Client: What is the target, and where does the binder sit?

Consultant: It is a DUF302 domain-containing protein from Marinilabiliaceae. The site spans its hydrophobic N-terminal helix, the loop and strand that follow, and a helical region near its C-terminus. Structures and outcomes here all come from computational prediction, with nothing measured in a laboratory.

Client: The target sequence is: MKIILGFIFYMMFALTINAQDSYYFNKMVELSFEEATTKAKASLKTQGFGIVAESNMDKMLKEKIGVDLMPYRVLGACNPKIAYRAIQVEDNIAIFLPCKVIIKYVAENKTEVVMVNPVVAMKAIDNTKAHKLLMEVSVLMKKALDDI

The starting design, a 76-residue minibinder with three helices, is: DPYRLPIKPALKITTYLFRYLVEEEGVEFSEEEIEDFEDFVKVIEALLDQEDVEQNAGGAMQLLAEYFEILLEKLQ

Predicted structure:
Amino acid sequence: MKIILGFIFYMMFALTINAQDSYYFNKMVELSFEEATTKAKASLKTQGFGIVAESNMDKMLKEKIGVDLMPYRVLGACNPKIAYRAIQVEDNIAIFLPCKVIIKYVAENKTEVVMVNPVVAMKAIDNTKAHKLLMEVSVLMKKALDDI
Amino acid sequence: DPYRLPIKPALKITTYLFRYLVEEEGVEFSEEEIEDFEDFVKVIEALLDQEDVEQNAGGAMQLLAEYFEILLEKLQ
Repeated sequence: MKIILGFIFYMMFALTINAQDSYYFNKMVELSFEEATTKAKASLKTQGFGIVAESNMDKMLKEKIGVDLMPYRVLGACNPKIAYRAIQVEDNIAIFLPCKVIIKYVAENKTEVVMVNPVVAMKAIDNTKAHKLLMEVSVLMKKALDDI
Repeated sequence: DPYRLPIKPALKITTYLFRYLVEEEGVEFSEEEIEDFEDFVKVIEALLDQEDVEQNAGGAMQLLAEYFEILLEKLQ
């Protein structure tokens, strides 16, 4: 039975040979830049994520090196209960925290929202309990994005 | 064809093995091990409820393999 179950299970890996994980999820929304920011924050909050950092990359780069970028906002989102659990199982996982969200101006009333997909960190971390938490956060981030 | 993501069959096999170990082999899992396994199942089920699982297929199958291997090692 052990050999048969192992054979059946690992034959399914061959069926996923073309599956690719992305390091982000994205969505184009018919909202202004500020409306999209507001909705992204609200949606993240419904999944337990508060905003702990916010920067306007376009304004910072204009100020520091004089270049022009369309409005480009980076948010740091944190779910404190999940973050605590994650640090307890994988001490250095905070290198990947907070979860990054990007708000990008495309046109008037057209904005792109991009959210990290934390499952890409599974390749860097050899810890099954951390992998479970990274997948849990990935599911929540995708759900938050889908609700915008 | 949506079958390109065999996460659901892999989850079914893994949960079958867990049940078999308890019921037929008499393996005793701690409360913490049971809760951990149940949380793993809930995470995969939540993923399967989403419309586009392709972006997580590699990670999902890796997590499934890790739990399956833990259980398979307990099988006599």

Each step modifies the baseline, the best design so far. What does Thr14→His do in the binder's first helix?

Consultant: Predicted affinity decreases. Threonine only grazes target Phe9, whereas histidine lies against target Met11. The binder shifts, and its Pro6 and Ala10 lose contacts, so the larger ring may disturb how this helix sits.

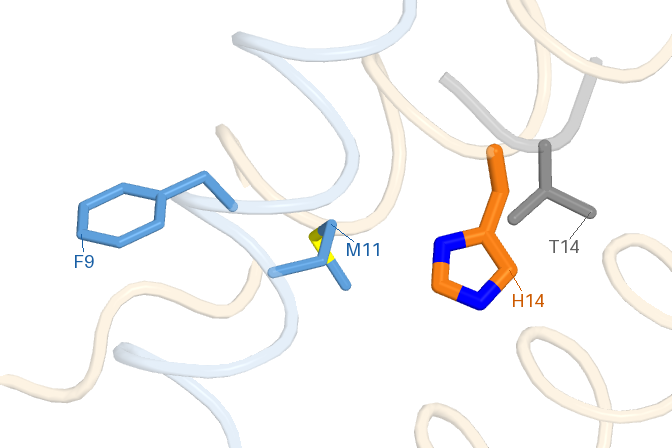
Thr14→His with target Phe9 and Met11; close-ups show the old side chain in gray, the new in orange and target residues in blue. The close-ups each come from a single predicted structure, whose polar contacts are dashed; the description keeps to bonds found in a majority of the models.

Client: And Pro9→Ala, in the same helix?

Consultant: Predicted binding is improved, making this the new baseline. Both residues touch target Met12. Binder Tyr3 now reaches target Thr16 and Ala19, while binder Ile13 trades target Met12 for Phe9. Alanine restores the backbone NH that proline lacks, which may let the helix settle better.

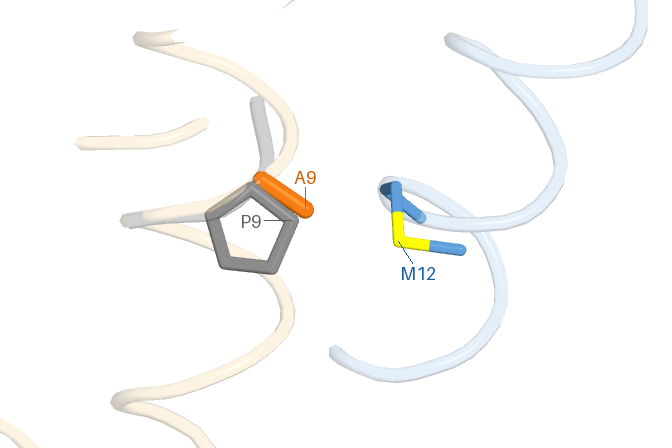
Pro9→Ala beside target Met12.

Client: What about Tyr20→Glu, further along?

Consultant: It is predicted to be neutral, so tyrosine stays. The ring rests on target Met1, while glutamate finds no lasting partner. That peripheral contact seems dispensable.

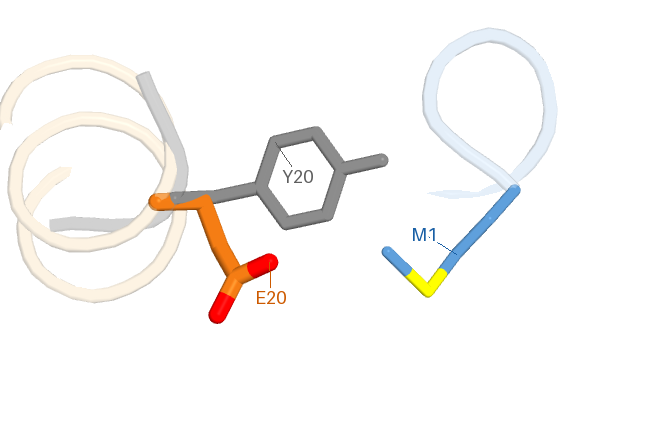
Tyr20→Glu near target Met1.

Client: How does Val43→Ile fare in the second helix?

Consultant: Predicted binding is unchanged. Isoleucine keeps valine's contacts with target Met135 and Glu136 and adds Lys132. The extra carbon apparently fits without helping, and the baseline keeps valine.

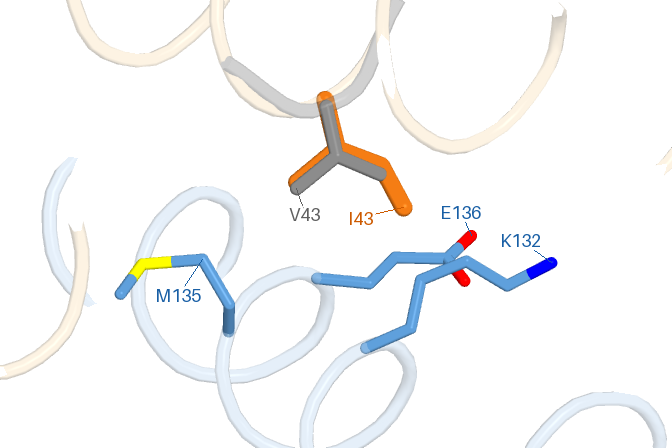
Val43→Ile with target Lys132, Met135 and Glu136.

Client: What if Glu66→Arg reverses a charge in the third helix?

Consultant: That is predicted to weaken binding. Glutamate hydrogen-bonds to target Thr128 and His131. Arginine keeps the Thr128 bond and forms a salt bridge with target Asp126, but loses the His131 bond, and binder Gln62 leaves target Met122. The new ion pair seemingly cannot compensate.

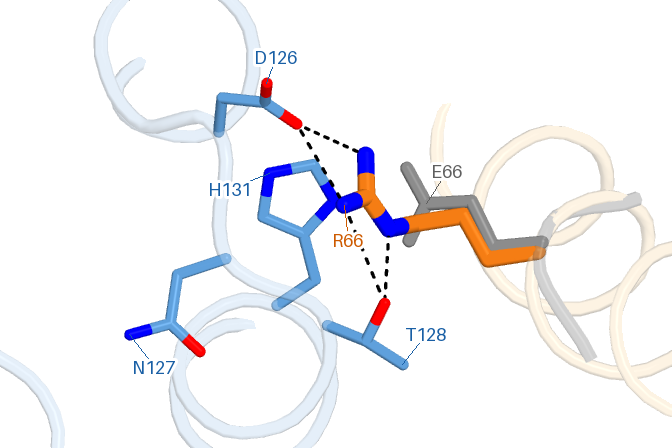
Glu66→Arg with target Asp126, Asn127, Thr128 and His131.

Client: And Met61→Trp, also in the third helix?

Consultant: Predicted affinity decreases sharply. Methionine nestles against target Met12, Phe13 and Thr16. Tryptophan adds target Phe9 and a hydrogen bond to Thr16, yet binder Tyr16, Leu47 and Ala65 all lose contacts. The rigid ring probably wedges apart surfaces that flexible methionine lets close.

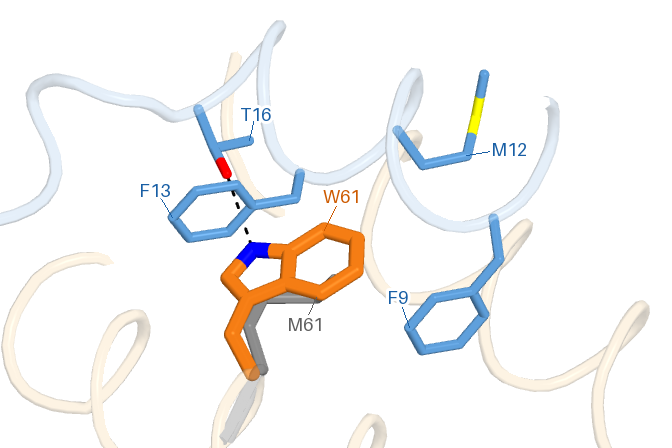
Met61→Trp among target Phe9, Met12, Phe13 and Thr16.

Client: What happens next door with Ala60→Trp?

Consultant: It is predicted to be strongly deleterious. Alanine hardly reaches target Met135. Tryptophan presses on Met135 and Val139, but binder Asp39, Leu47 and Glu66 lose packing contacts. A residue with little contact may simply have little room.

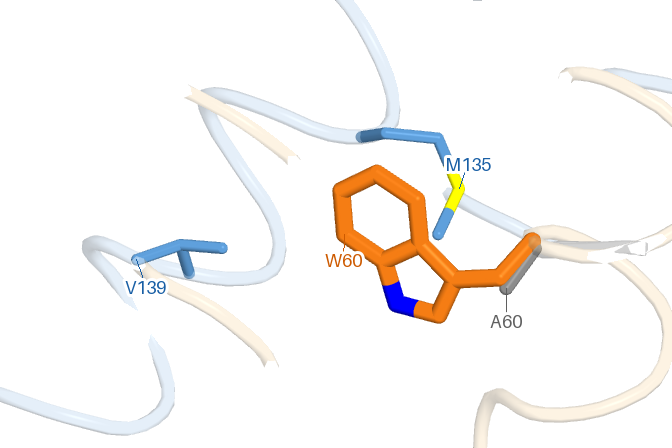
Ala60→Trp with target Met135 and Val139.

Client: Back in the first helix, what does Tyr20→Arg do?

Consultant: Predicted affinity holds steady. Arginine lies against target Met1 as tyrosine does, and the baseline stands.

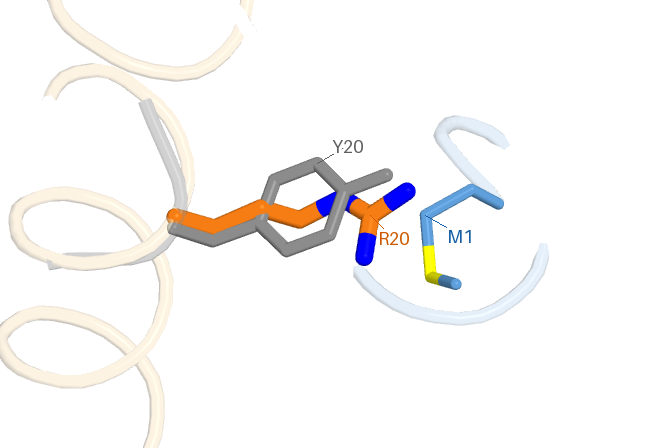
Tyr20→Arg beside target Met1.

Client: How about Leu63→Asp, in the third helix?

Consultant: Predicted binding is greatly reduced. Leucine packs against target His131 and Lys132. Aspartate hydrogen-bonds to His131 but abandons Lys132, despite their opposite charges, and contacts from other binder residues to target Met135 and Glu136 disappear. This spot likely needs a nonpolar group against the lysine's carbon chain.

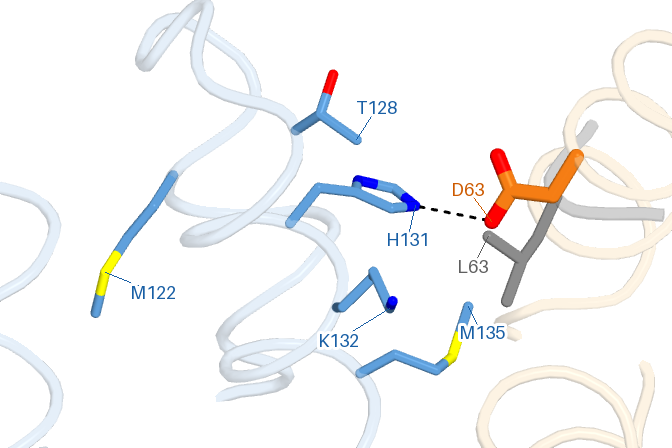
Leu63→Asp with target Met122, Thr128, His131, Lys132 and Met135.

Client: And Tyr20→Asn?

Consultant: Predicted binding is again unchanged, and tyrosine remains. Asparagine exchanges the contact with target Met1 for a hydrogen bond to target Lys2. With acidic, basic and neutral replacements all tolerated, this position seems to contribute little.

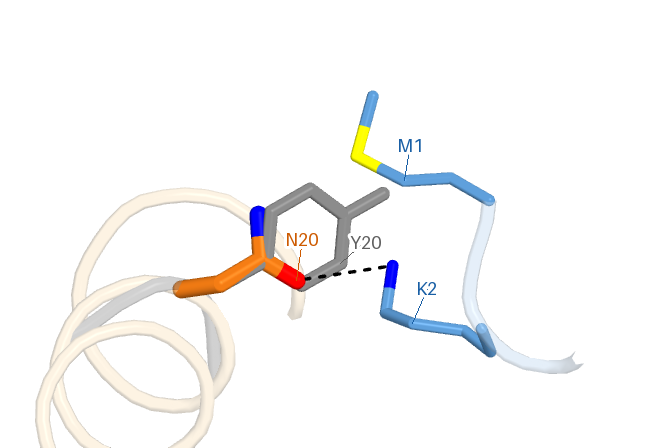
Tyr20→Asn near target Met1 and Lys2.

Client: What does Leu63→Phe do?

Consultant: Predicted affinity decreases, though less than with aspartate. The ring keeps target Lys132 but swaps His131 for Met135, and binder Leu47 and Gln50 lose interactions with target Val139. Together, the two substitutions suggest that leucine's shape matters as well as its hydrophobicity.

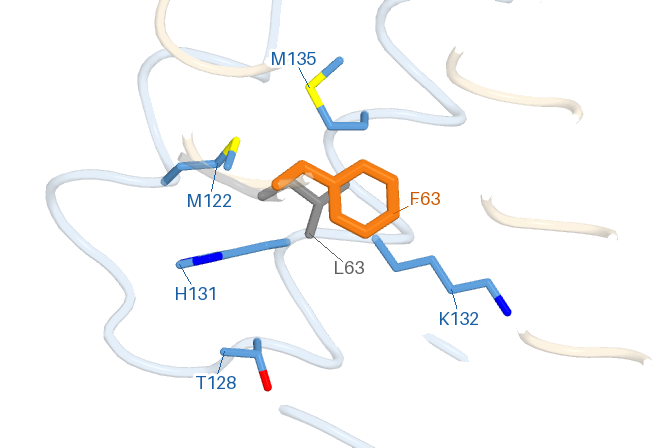
Leu63→Phe with target Met122, Thr128, His131, Lys132 and Met135.

Client: What about Asp39→Glu, in the second helix?

Consultant: The substitution is predicted to be neutral and is not kept. Aspartate rests against target Lys132, while the longer glutamate also forms salt bridges with it and with target Arg85. Competition from water may explain why these bring no gain.

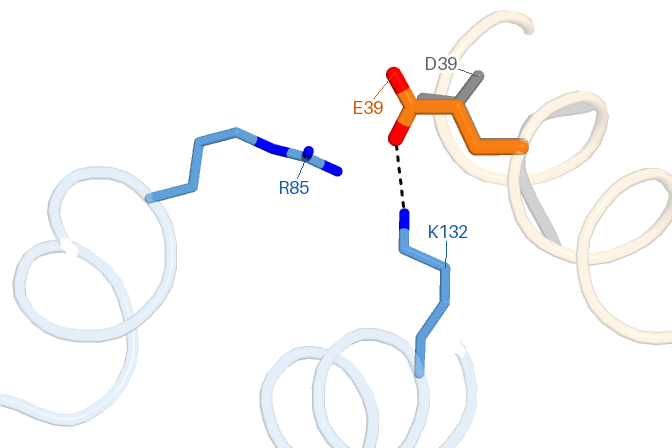
Asp39→Glu with target Arg85 and Lys132.

Client: And Ala10→Leu, in the first helix?

Consultant: Predicted binding is reduced. Alanine touches target Phe9, and leucine extends to Met12 and Phe13 too. However, binder Pro6 and Met61 lose target Met12, and binder Leu64 loses Phe9. Leucine seems to take space its neighbors already use.

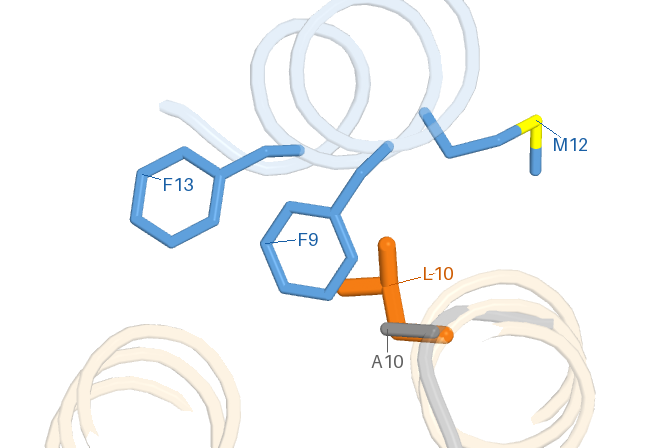
Ala10→Leu with target Phe9, Met12 and Phe13.

Client: How does Asn56→Gln fare, in the loop before the third helix?

Consultant: It is predicted to strengthen binding and joins Ala9 in the baseline. Asparagine hydrogen-bonds to target Asn117 and Ser138 and touches Met135. Glutamine keeps only the Ser138 bond among these, but lies against target Phe25. Although binder Gln50 also loses its bond to the backbone of target Val139, the longer amide may fit better between ring and hydroxyl.

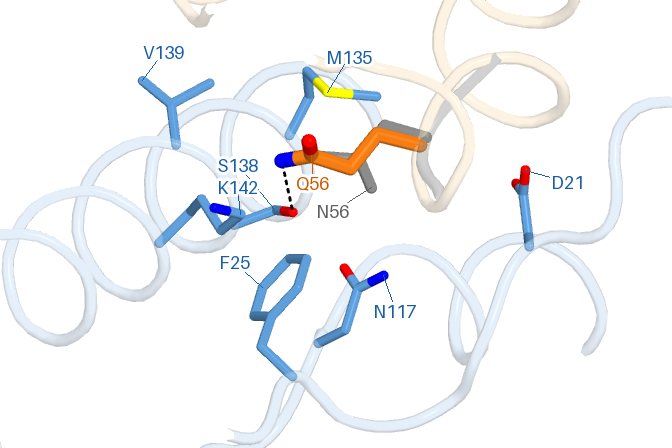
Asn56→Gln with target Asp21, Phe25, Asn117, Met135, Ser138, Val139 and Lys142.

Client: From there, what does Gln56→Leu do?

Consultant: Predicted affinity decreases, so glutamine stays. Leucine touches target Phe25 and Ser138 but cannot hydrogen-bond through its side chain, and binder Gln55 loses its backbone pairing with target Ser22. The position appears to need both reach and polarity.

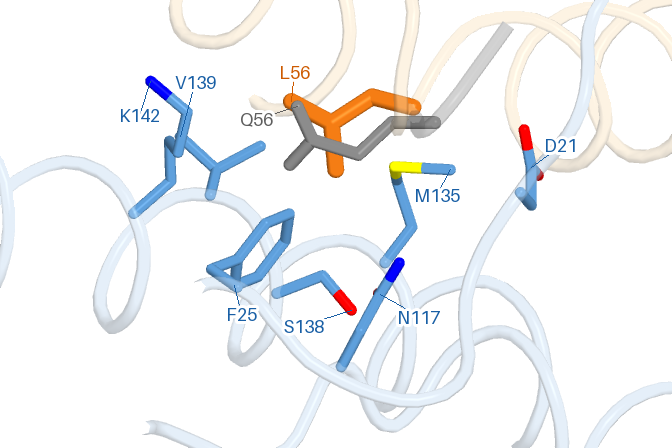
Gln56→Leu with target Asp21, Phe25, Asn117, Met135, Ser138, Val139 and Lys142.

Client: What about Ala10→Leu with Gln56 in place?

Consultant: It is again predicted to be deleterious. Leucine spreads from target Phe9 onto Met12 and Phe13 as before. This time binder Pro6, Ile13 and Met61 lose target Leu15, Ile8 and Phe9, respectively, which also suggests crowding.

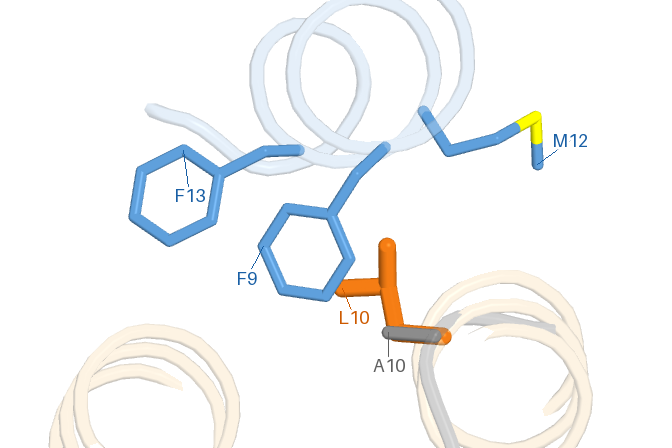
Ala10→Leu on the Gln56 baseline, with target Phe9, Met12 and Phe13.

Client: And Leu72→Glu, late in the third helix?

Consultant: Predicted binding is unchanged, and leucine is retained. Both residues lie against target Lys2, and glutamate forms no salt bridge with it. A few contacts elsewhere drop away without apparent cost.

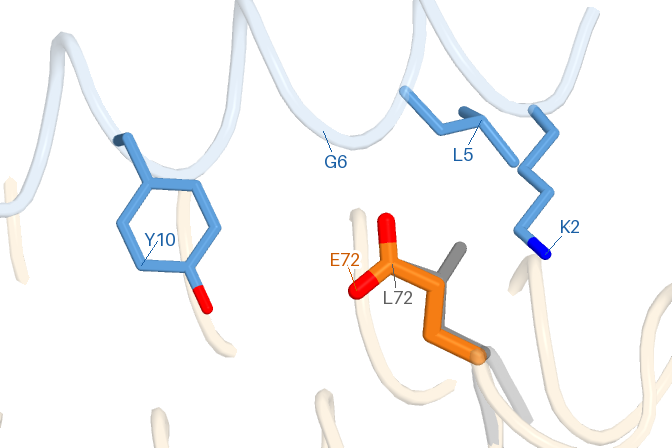
Leu72→Glu with target Lys2, Leu5, Gly6 and Tyr10.

Client: What does Asp39→Glu do on this baseline?

Consultant: Once more it is predicted to be neutral, so aspartate stays. Glutamate adds a salt bridge to the existing contact with target Lys132, this time without engaging Arg85.

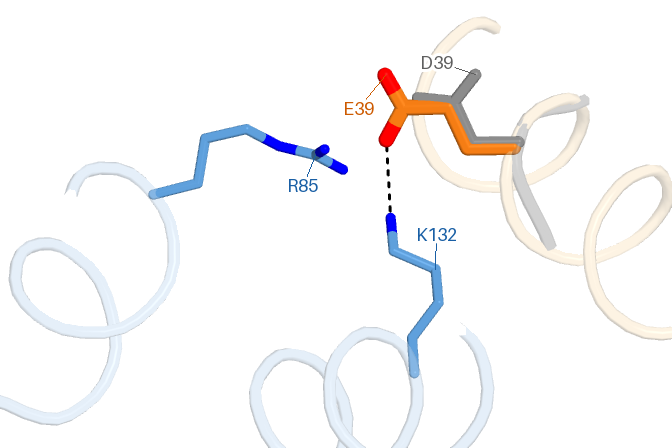
Asp39→Glu on the Gln56 baseline, with target Arg85 and Lys132.

Client: Which design is best overall?

Consultant: The one carrying Pro9→Ala/Asn56→Gln. Its predicted binding is greatly improved over the start, and its interface is modelled with confidence.

Its sequence is: DPYRLPIKAALKITTYLFRYLVEEEGVEFSEEEIEDFEDFVKVIEALLDQEDVEQQAGGAMQLLAEYFEILLEKLQ

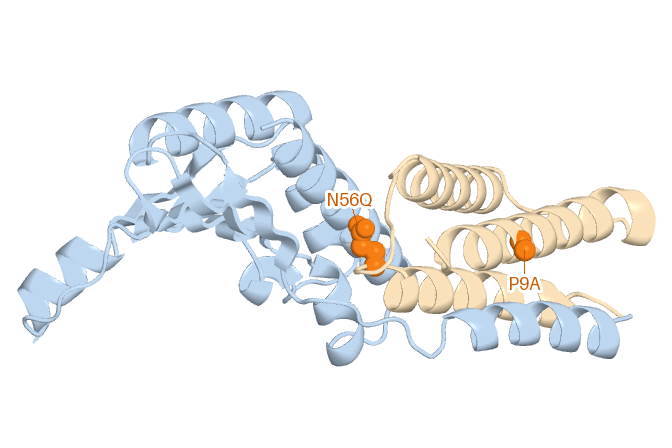
The final complex, with the target pale blue, the binder pale orange and side chains that differ from the start as orange spheres.

Client: So what does this target want from a binder?

Consultant: Against the target's N-terminal helix, around Phe9, Met12 and Phe13, the predictions favor compact or flexible nonpolar residues: alanine at binder positions 9 and 10, and methionine at 61. Near target Thr128 to Met135, they favor binder Ala60, Leu63 and a hydrogen-bonding Glu66. Between target Phe25 and Ser138, they favor glutamine at binder position 56.

The model also has binder Phe68 covering the N-terminal helix and the backbone of binder residues 57 to 59 bonding to target Asp21, though no substitution tests these. Binder positions 20, 39, 43 and 72 tolerate the changes tried.

The predictions argue against added bulk at binder positions 10, 14, 60 and 61, a charge or aromatic ring at 63, arginine at 66 and leucine at 56. On this target, a side chain's extra contacts often come at its neighbors' expense, so the modelled fit of the whole interface is the better guide.